Scientist: The target is a sensor histidine kinase from Actinomycetes, possibly just one domain of it: ELDHAAAEAGRLIDDLREVAWRIYPSVLDEQGLAAALRGLSAHTVVPLQLDIDLDHEPPPEVAAATYFVVAESVTNAAKHSGAEQVSITVRTTPGTITATVHDNGRGGADPGGAGLTGLRWRVAALDGTLDVHSPTGGPTVLTAELPCAS

The starting minibinder is: HLEASADASGRVTLYFQSQSYSRFLFVRFGLEDYARRNADRYEWEFRSFEAEDEYGRRVWVLIVIATPR

Folding the sequences together gives this model.
Amino acid sequence: ELDHAAAEAGRLIDDLREVAWRIYPSVLDEQGLAAALRGLSAHTVVPLQLDIDLDHEPPPEVAAATYFVVAESVTNAAKHSGAEQVSITVRTTPGTITATVHDNGRGGADPGGAGLTGLRWRVAALDGTLDVHSPTGGPTVLTAELPCAS
Amino acid sequence: HLEASADASGRVTLYFQSQSYSRFLFVRFGLEDYARRNADRYEWEFRSFEAEDEYGRRVWVLIVIATPR
Repeated sequence: ELDHAAAEAGRLIDDLREVAWRIYPSVLDEQGLAAALRGLSAHTVVPLQLDIDLDHEPPPEVAAATYFVVAESVTNAAKHSGAEQVSITVRTTPGTITATVHDNGRGGADPGGAGLTGLRWRVAALDGTLDVHSPTGGPTVLTAELPCAS
Repeated sequence: HLEASADASGRVTLYFQSQSYSRFLFVRFGLEDYARRNADRYEWEFRSFEAEDEYGRRVWVLIVIATPR
């Protein structure tokens, strides 16, 4: 039916617009990755502890991916783990940026679940790796490593 | 800048451009994630390239095409 097909296309368009217009932190462009990561505290109800040590600003694609992985991991901890605190470490070493997100929640995250699979795909697209350790009862520790030429 | 439209068959085309490479990547990552989650309903095609806007400024362009299965 034309009405059904038009409505379905309209819903798809609305969904795609919502994804495309999702709030992007302009501070990432203006002040860099460290500033953007520090800004995450303003957008979450769970206290964040941040330890950020960047020798240099990573290339834009690496910075965007690192921010995305950390932000998504914080959201997952806040919504799904029952965590009372999230600890984030982002550090550069020669050739590599490493982000670790540790929450003290209930654990049991499914390593094959849709959310974690999406994060792995994004990290792998930049030749990186994602490790997740989330035993039942906690904690959950997610570690992303991305090549970062310096 | 974003434009989206559908044709009579229900195929949707989305056009996005940005002067910010980081914003372009953020949007592409999100749309690729959506496409993967909806691959059973649509066939997806992504195209991207660099171009210039009407003022000669570099922009990154993303075109996403969703075709109903």

No binder here has been made or tested; all structures and binding effects are computed.

Scientist: The binder's Arg41 forms a salt bridge with the target's Glu8. How does Arg41Met change affinity?

Colleague: It probably leaves it unchanged, so the starting design remains the current lead. Methionine loses the bridge and finds no lasting partner, suggesting that this charge pair contributes little.

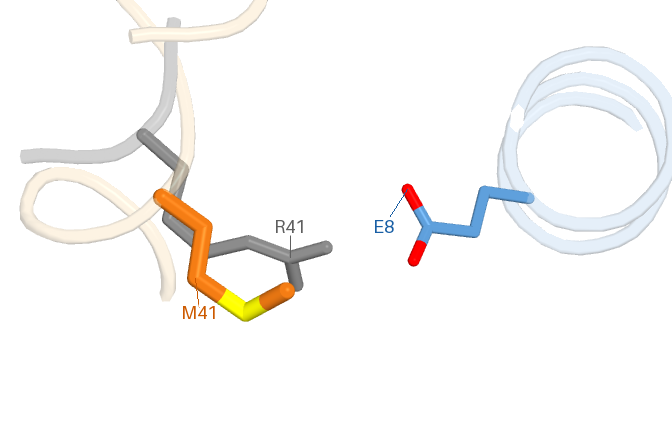
Arg41Met beside the target's Glu8, with the old side chain gray, the new one orange and target residues blue. In every panel, a dashed line is a polar contact in that particular model; the text goes by what most predictions agree on, which may be fewer bonds.

Scientist: Phe29, in the binder's helix, touches the target's Ala64, Ala65, Phe68 and Arg122. If the Phe29Asp variant were made, would it lose grip?

Colleague: Yes, its grip is predicted to loosen. Aspartate forms a salt bridge with Arg122 but gives up the other contacts and a backbone hydrogen bond to that arginine. The bridge apparently cannot replace a ring covering nonpolar surface.

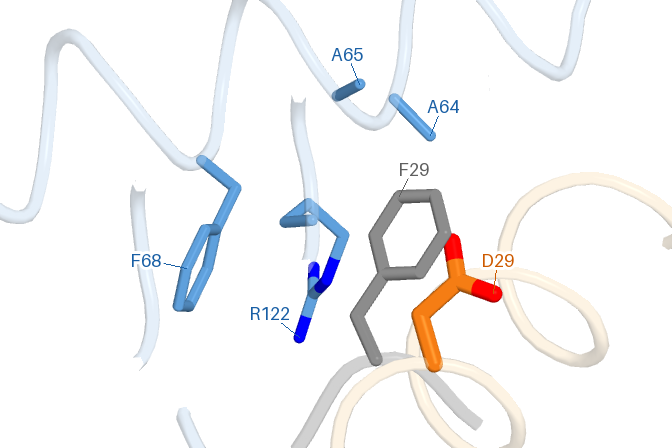
Phe29Asp with the target's Ala64, Ala65, Phe68 and Arg122.

Scientist: Ser22, early in that helix, touches only the target's Tyr24. Would Ser22Tyr be a step backward?

Colleague: No, it is a large predicted step forward and becomes the current lead. Tyrosine keeps that contact and reaches the target's Leu28, Asp29, Pro60, Ala63 and Ala64. Its ring probably fills a mostly nonpolar space that serine leaves open.

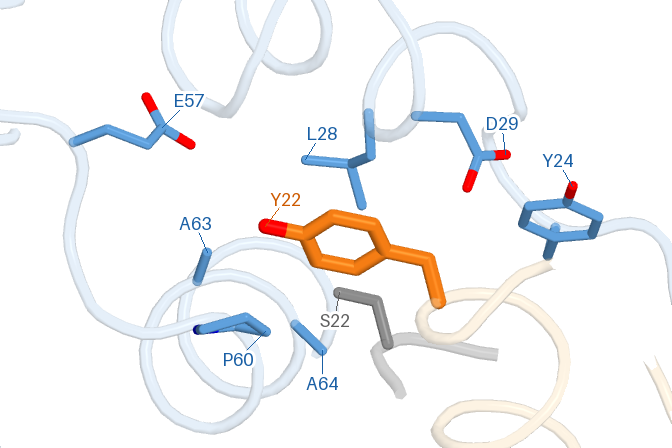
Ser22Tyr with the target's Tyr24, Leu28, Asp29, Pro60, Ala63 and Ala64.

Scientist: The binder's helical Arg28 has no persistent contact with the target. Tell me whether Arg28Phe binds better or worse than the current lead.

Colleague: Much worse, by prediction. Phenylalanine finds no partner either, and although the binder's Phe26 loses the target's Phe68, the contacts don't really explain so large a drop.

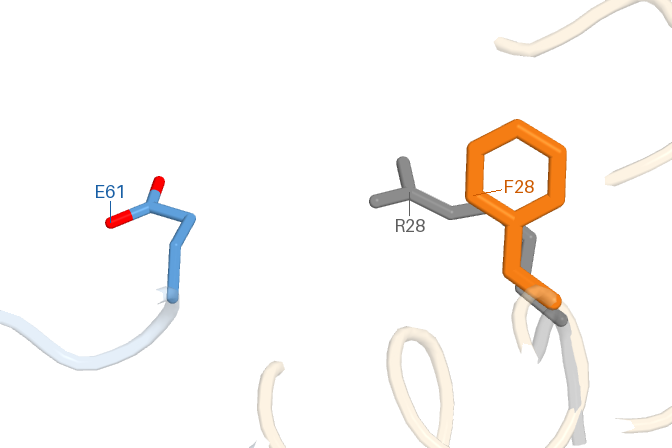
Arg28Phe with the target's Glu61.

Scientist: Ala4, on the binder's first strand, rests against the target's Ile13. Does Ala4Leu improve binding?

Colleague: No, predicted binding stays about the same, and the mutation is not kept. Leucine extends to the target's Leu16 and Arg17, so there seems to be room, but added contact alone brings no clear benefit.

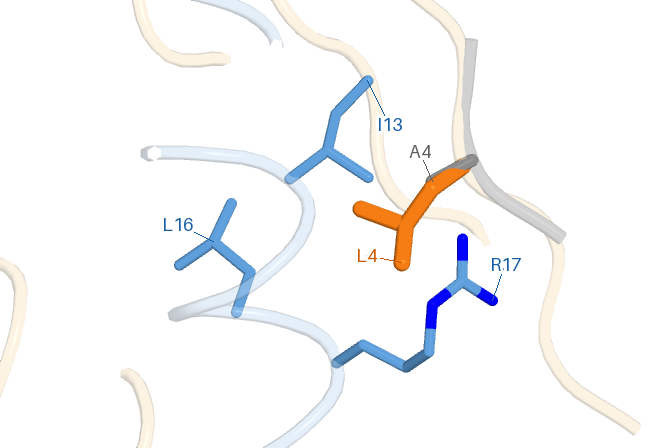
Ala4Leu with the target's Ile13, Leu16 and Arg17.

Scientist: The binder's Gly30, in the helix, just grazes the target's Val19. How does changing it together with Ala4, as Ala4Leu/Gly30Asn, affect affinity?

Colleague: It probably raises it, and both mutations join the current lead. Leu4 makes the same contacts as before, while Asn30 nestles against the target's Val19, Ala20 and Ile23 and hydrogen-bonds to their backbone. Since Ala4Leu alone is neutral, the gain likely comes from asparagine, whose amide can satisfy backbone groups, though the pair may cooperate.

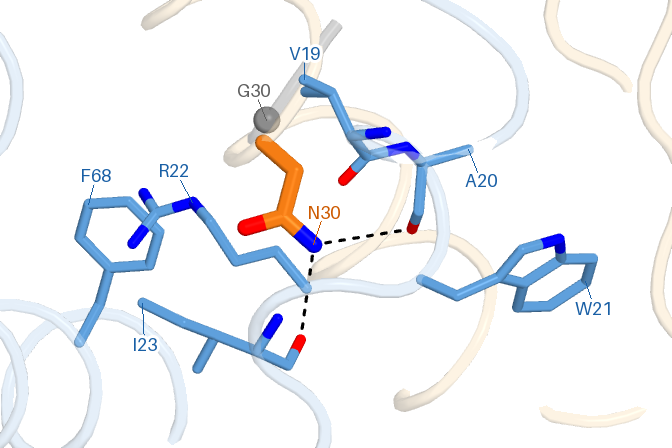
Gly30Asn with the target's Val19, Ala20, Trp21, Arg22, Ile23 and Phe68.

Scientist: The binder's Tyr22 now contacts the target's Leu28, Asp29, Pro60, Ala63 and Ala64. Would a Tyr22Glu variant lose grip?

Colleague: Yes, the predicted grip loosens sharply. Glutamate retains only Pro60, and the binder's Leu25 slips off the target's Pro60 and Ala64. A negative charge is probably ill suited to a largely nonpolar site bordered by Asp29.

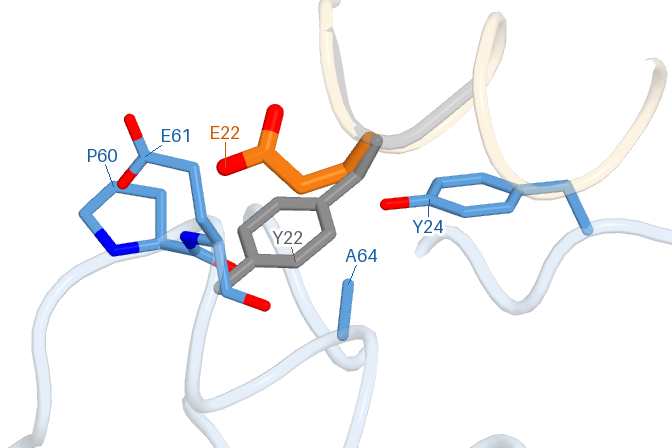
Tyr22Glu, with the old binder laid onto the new pose, near the target's Tyr24, Pro60, Glu61 and Ala64.

Scientist: Leu2, on the binder's first strand, lies against the target's Arg17 and Trp21. Would changing it along with Tyr22, as Leu2Thr/Tyr22Val, be a step backward?

Colleague: Yes, computed binding worsens greatly. Thr2 only brushes Trp21, and Val22 touches the target's Tyr24, Leu28 and Asp29 but falls short of Pro60, Ala63 and Ala64. Both shorter side chains cover less surface, and either could be responsible.

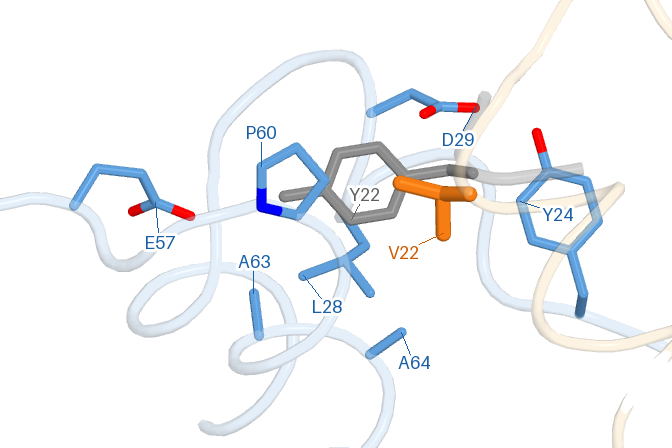
Tyr22Val with the target's Tyr24, Leu28, Asp29, Pro60, Ala63 and Ala64.

Scientist: Tyr21, at the start of the binder's helix, touches the target's Pro60 and Glu61 and hydrogen-bonds to the latter. Does Tyr21Ser bind better or worse than the current lead?

Colleague: Worse, in the prediction. Serine hardly reaches Pro60 and loses Glu61. It still has a hydroxyl, but seemingly needs the ring to cover the proline and carry that hydroxyl to the glutamate.

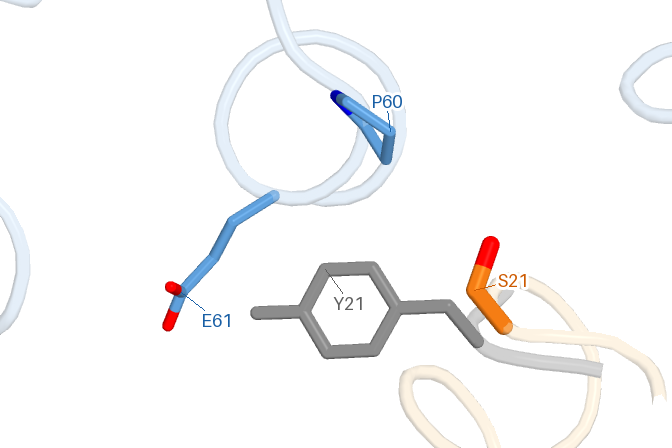
Tyr21Ser with the target's Pro60 and Glu61.

Scientist: Beside the binder's Tyr22, Arg23 leans on the target's Trp21 and Tyr24. Does Tyr22Asn/Arg23His make it bind better?

Colleague: No, it is expected to bind far worse. Asn22 touches the target's Tyr24 and Pro60 and hydrogen-bonds to Asp29, but loses Leu28, Ala63 and Ala64. His23 keeps Tyr24, adding a backbone hydrogen bond, and loses Trp21. Removing the tyrosine ring is a plausible cause, but the two effects cannot be separated.

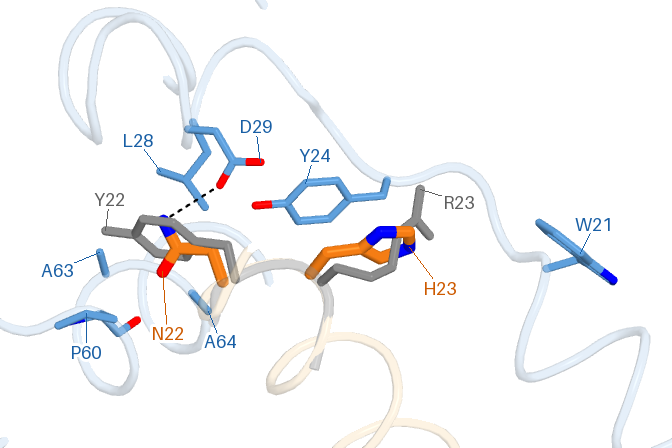
Tyr22Asn/Arg23His with the target's Trp21, Tyr24, Leu28, Asp29, Pro60, Ala63 and Ala64.

Scientist: The binder's Leu4 sits against the target's Ile13, Leu16 and Arg17. What does Leu4Arg do to affinity?

Colleague: It probably lowers it a great deal. Arginine loses Leu16 and brings its positive charge close to Arg17. Since even alanine is tolerated here, repulsion seems a likelier cause than the lost contact.

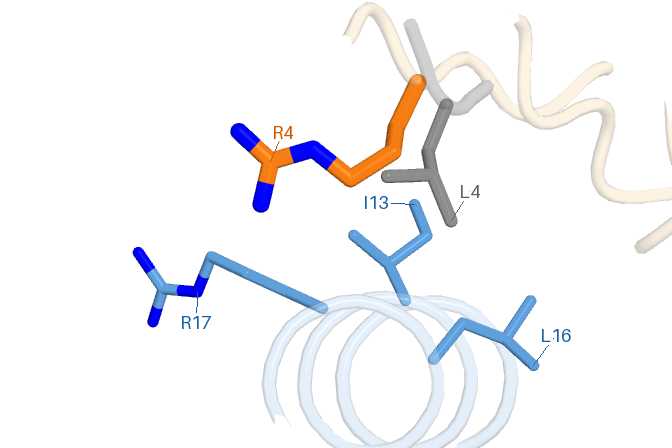
Leu4Arg with the target's Ile13, Leu16 and Arg17.

Scientist: Back to the binder's Arg23, against the target's Trp21 and Tyr24. If Arg23Ala were made, would it lose grip?

Colleague: No, its grip is predicted to tighten, making this the current lead. Alanine keeps both aromatic contacts, and the binder's Asn30 gains the target's Arg22 while losing Val19. The contacts don't clearly explain the gain. Perhaps a compact, helix-favoring residue does the same job without a long, flexible side chain to immobilize.

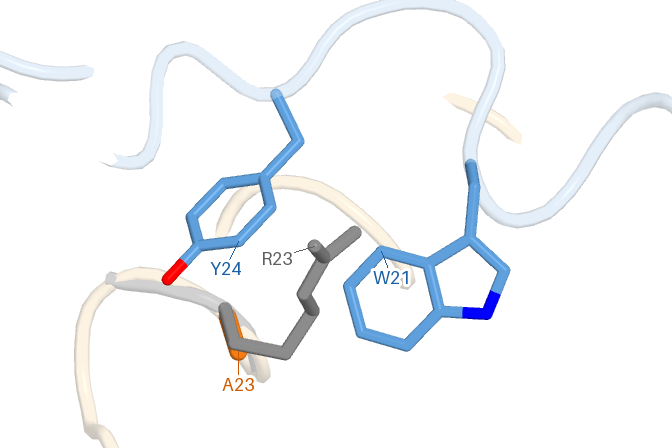
Arg23Ala with the target's Trp21 and Tyr24.

Scientist: The binder's Tyr22 still spans the target's Leu28, Asp29, Pro60, Ala63 and Ala64. Would Tyr22Trp be a step backward?

Colleague: Yes, a large one in the model. Tryptophan holds no consistent contact with the target, and the binder's Ala23 loses the target's Trp21. The double ring may be too bulky, which suggests that the site needs tyrosine's shape as well as its aromatic character.

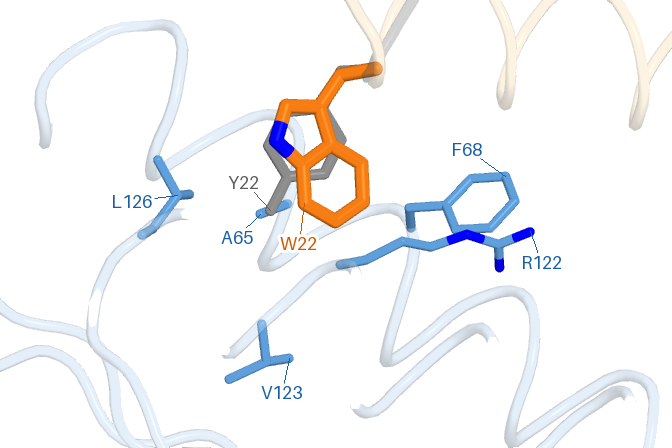
Tyr22Trp, with the old binder laid onto the new pose, shown with the target's Ala65, Phe68, Arg122, Val123 and Leu126.

Scientist: The binder's helical Phe26 sits among the target's Ile23, Tyr24, Pro25, Leu28, Ala64, Tyr67 and Phe68. Tell me how Phe26Trp compares with the current lead.

Colleague: Its predicted binding is much worse. Tryptophan hydrogen-bonds to the backbone of the target's Arg22 and Ile23 but loses Leu28 and Ala64, and the binder's Tyr22 also loses Ala64. The larger ring probably sits differently in the pocket and disturbs its neighbors.

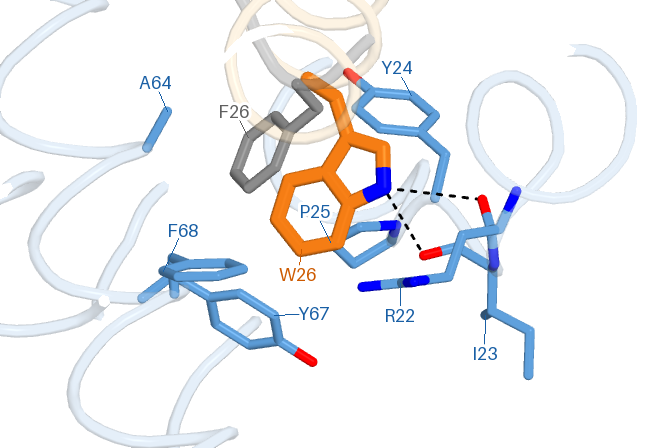
Phe26Trp with the target's Arg22, Ile23, Tyr24, Pro25, Ala64, Tyr67 and Phe68.

Scientist: Ser5, on the binder's first strand, only skims the target's Ile13. Does Ser5Phe improve binding?

Colleague: No, modelled binding stays about the same, so serine stays. Phenylalanine also just skims Ile13, so this position probably offers little surface to bury.

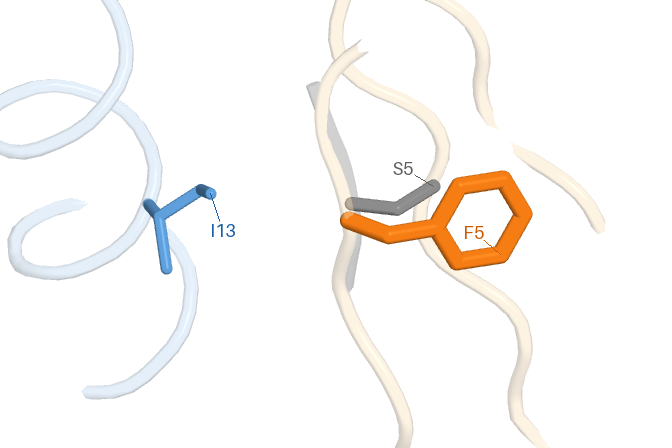
Ser5Phe with the target's Ile13.

Scientist: How does Phe26Ser, in the binder's helix where it meets that aromatic-lined pocket, change affinity?

Colleague: It probably lowers it steeply. Serine touches the target's Tyr24 and Phe68 and hydrogen-bonds to the Ile23 backbone, but loses Pro25, Leu28, Ala64 and Tyr67. A hydrogen bond seems poor compensation for leaving the pocket largely empty.

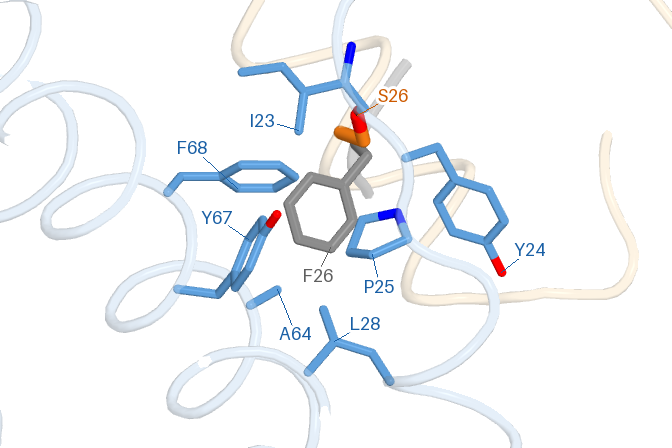
Phe26Ser with the target's Ile23, Tyr24, Pro25, Leu28, Ala64, Tyr67 and Phe68.

Scientist: And if Phe26Glu were made at the same site, would the binder lose grip?

Colleague: Yes, the predicted grip loosens drastically. The complex has no reliable modelled arrangement, so I can't describe new contacts. Burying a carboxylate among nonpolar side chains would likely be costly.

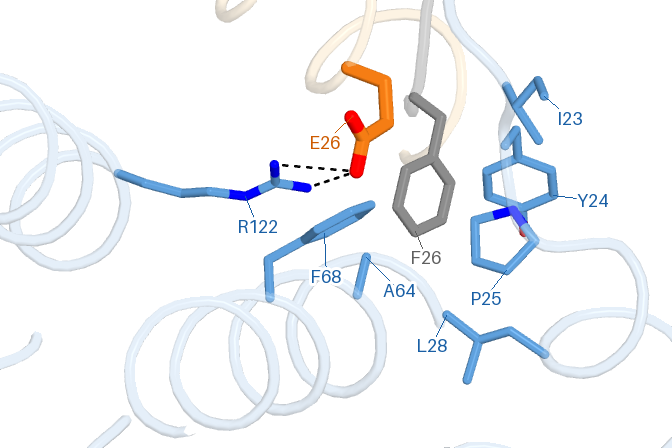
Phe26Glu with the target's Ile23, Tyr24, Pro25, Leu28, Ala64, Phe68 and Arg122.

Scientist: Phe16, on the binder's second strand, touches the target's Trp21, and its helical Leu25 touches the target's Pro60, Glu61 and Ala64. Would Phe16Asn/Leu25Asp be a step backward?

Colleague: Yes, computed binding worsens severely, and the binder's placement is too uncertain to read contacts from. Both mutations remove nonpolar surface, and aspartate could repel Glu61, but neither can be blamed alone.

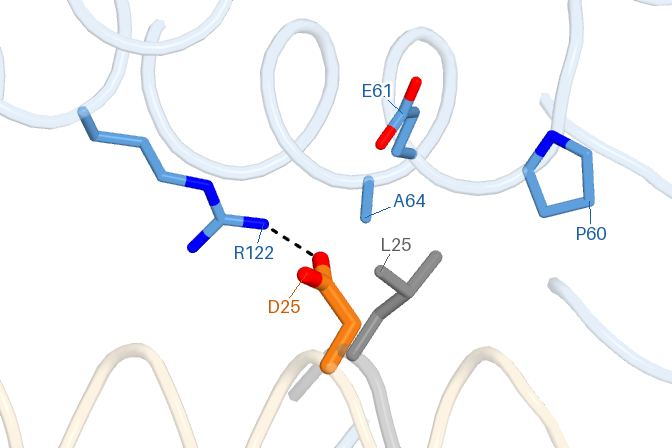
Leu25Asp with the target's Pro60, Glu61, Ala64 and Arg122.

Scientist: Which design comes out best overall?

Colleague: The one carrying Ala4Leu/Ser22Tyr/Arg23Ala/Gly30Asn, which is predicted to bind far better than the starting design, with a confidently modelled interface. Its sequence is: HLELSADASGRVTLYFQSQSYYAFLFVRFNLEDYARRNADRYEWEFRSFEAEDEYGRRVWVLIVIATPR

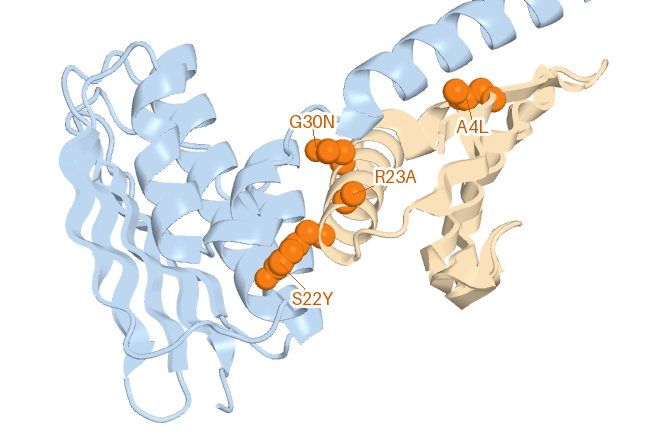
The whole final complex, with the target pale blue, the binder pale orange and the side chains that differ from the start as orange spheres.

Scientist: What does this target want from a binder?

Colleague: The predictions favor a helix presenting well-fitted aromatic side chains. Tyrosine at binder position 22 bridges the target's Leu28 and its Pro60 to Ala64 stretch, and phenylalanine at 26 fills the pocket lined by the target's Tyr24, Tyr67 and Phe68. Every replacement tried for either fares much worse, including tryptophan. The binder's Tyr21 and Phe29 add support, meeting the target's Pro60 and Glu61, and its Ala64, Ala65 and Phe68, respectively.

Around that core, the predictions favor a small alanine at binder position 23, asparagine at 30 to hydrogen-bond with the target's backbone, and a nonpolar residue at 4. The binder's Leu2, Phe16 and Leu25 look worth keeping, though each is changed only alongside another mutation. So does its Arg28, despite lacking a lasting contact, while positions 5 and 41 appear tolerant.

They disfavor acidic side chains on the nonpolar patches, positive charge beside the target's Arg17, and giving up a close-fitting ring for a new hydrogen bond or salt bridge.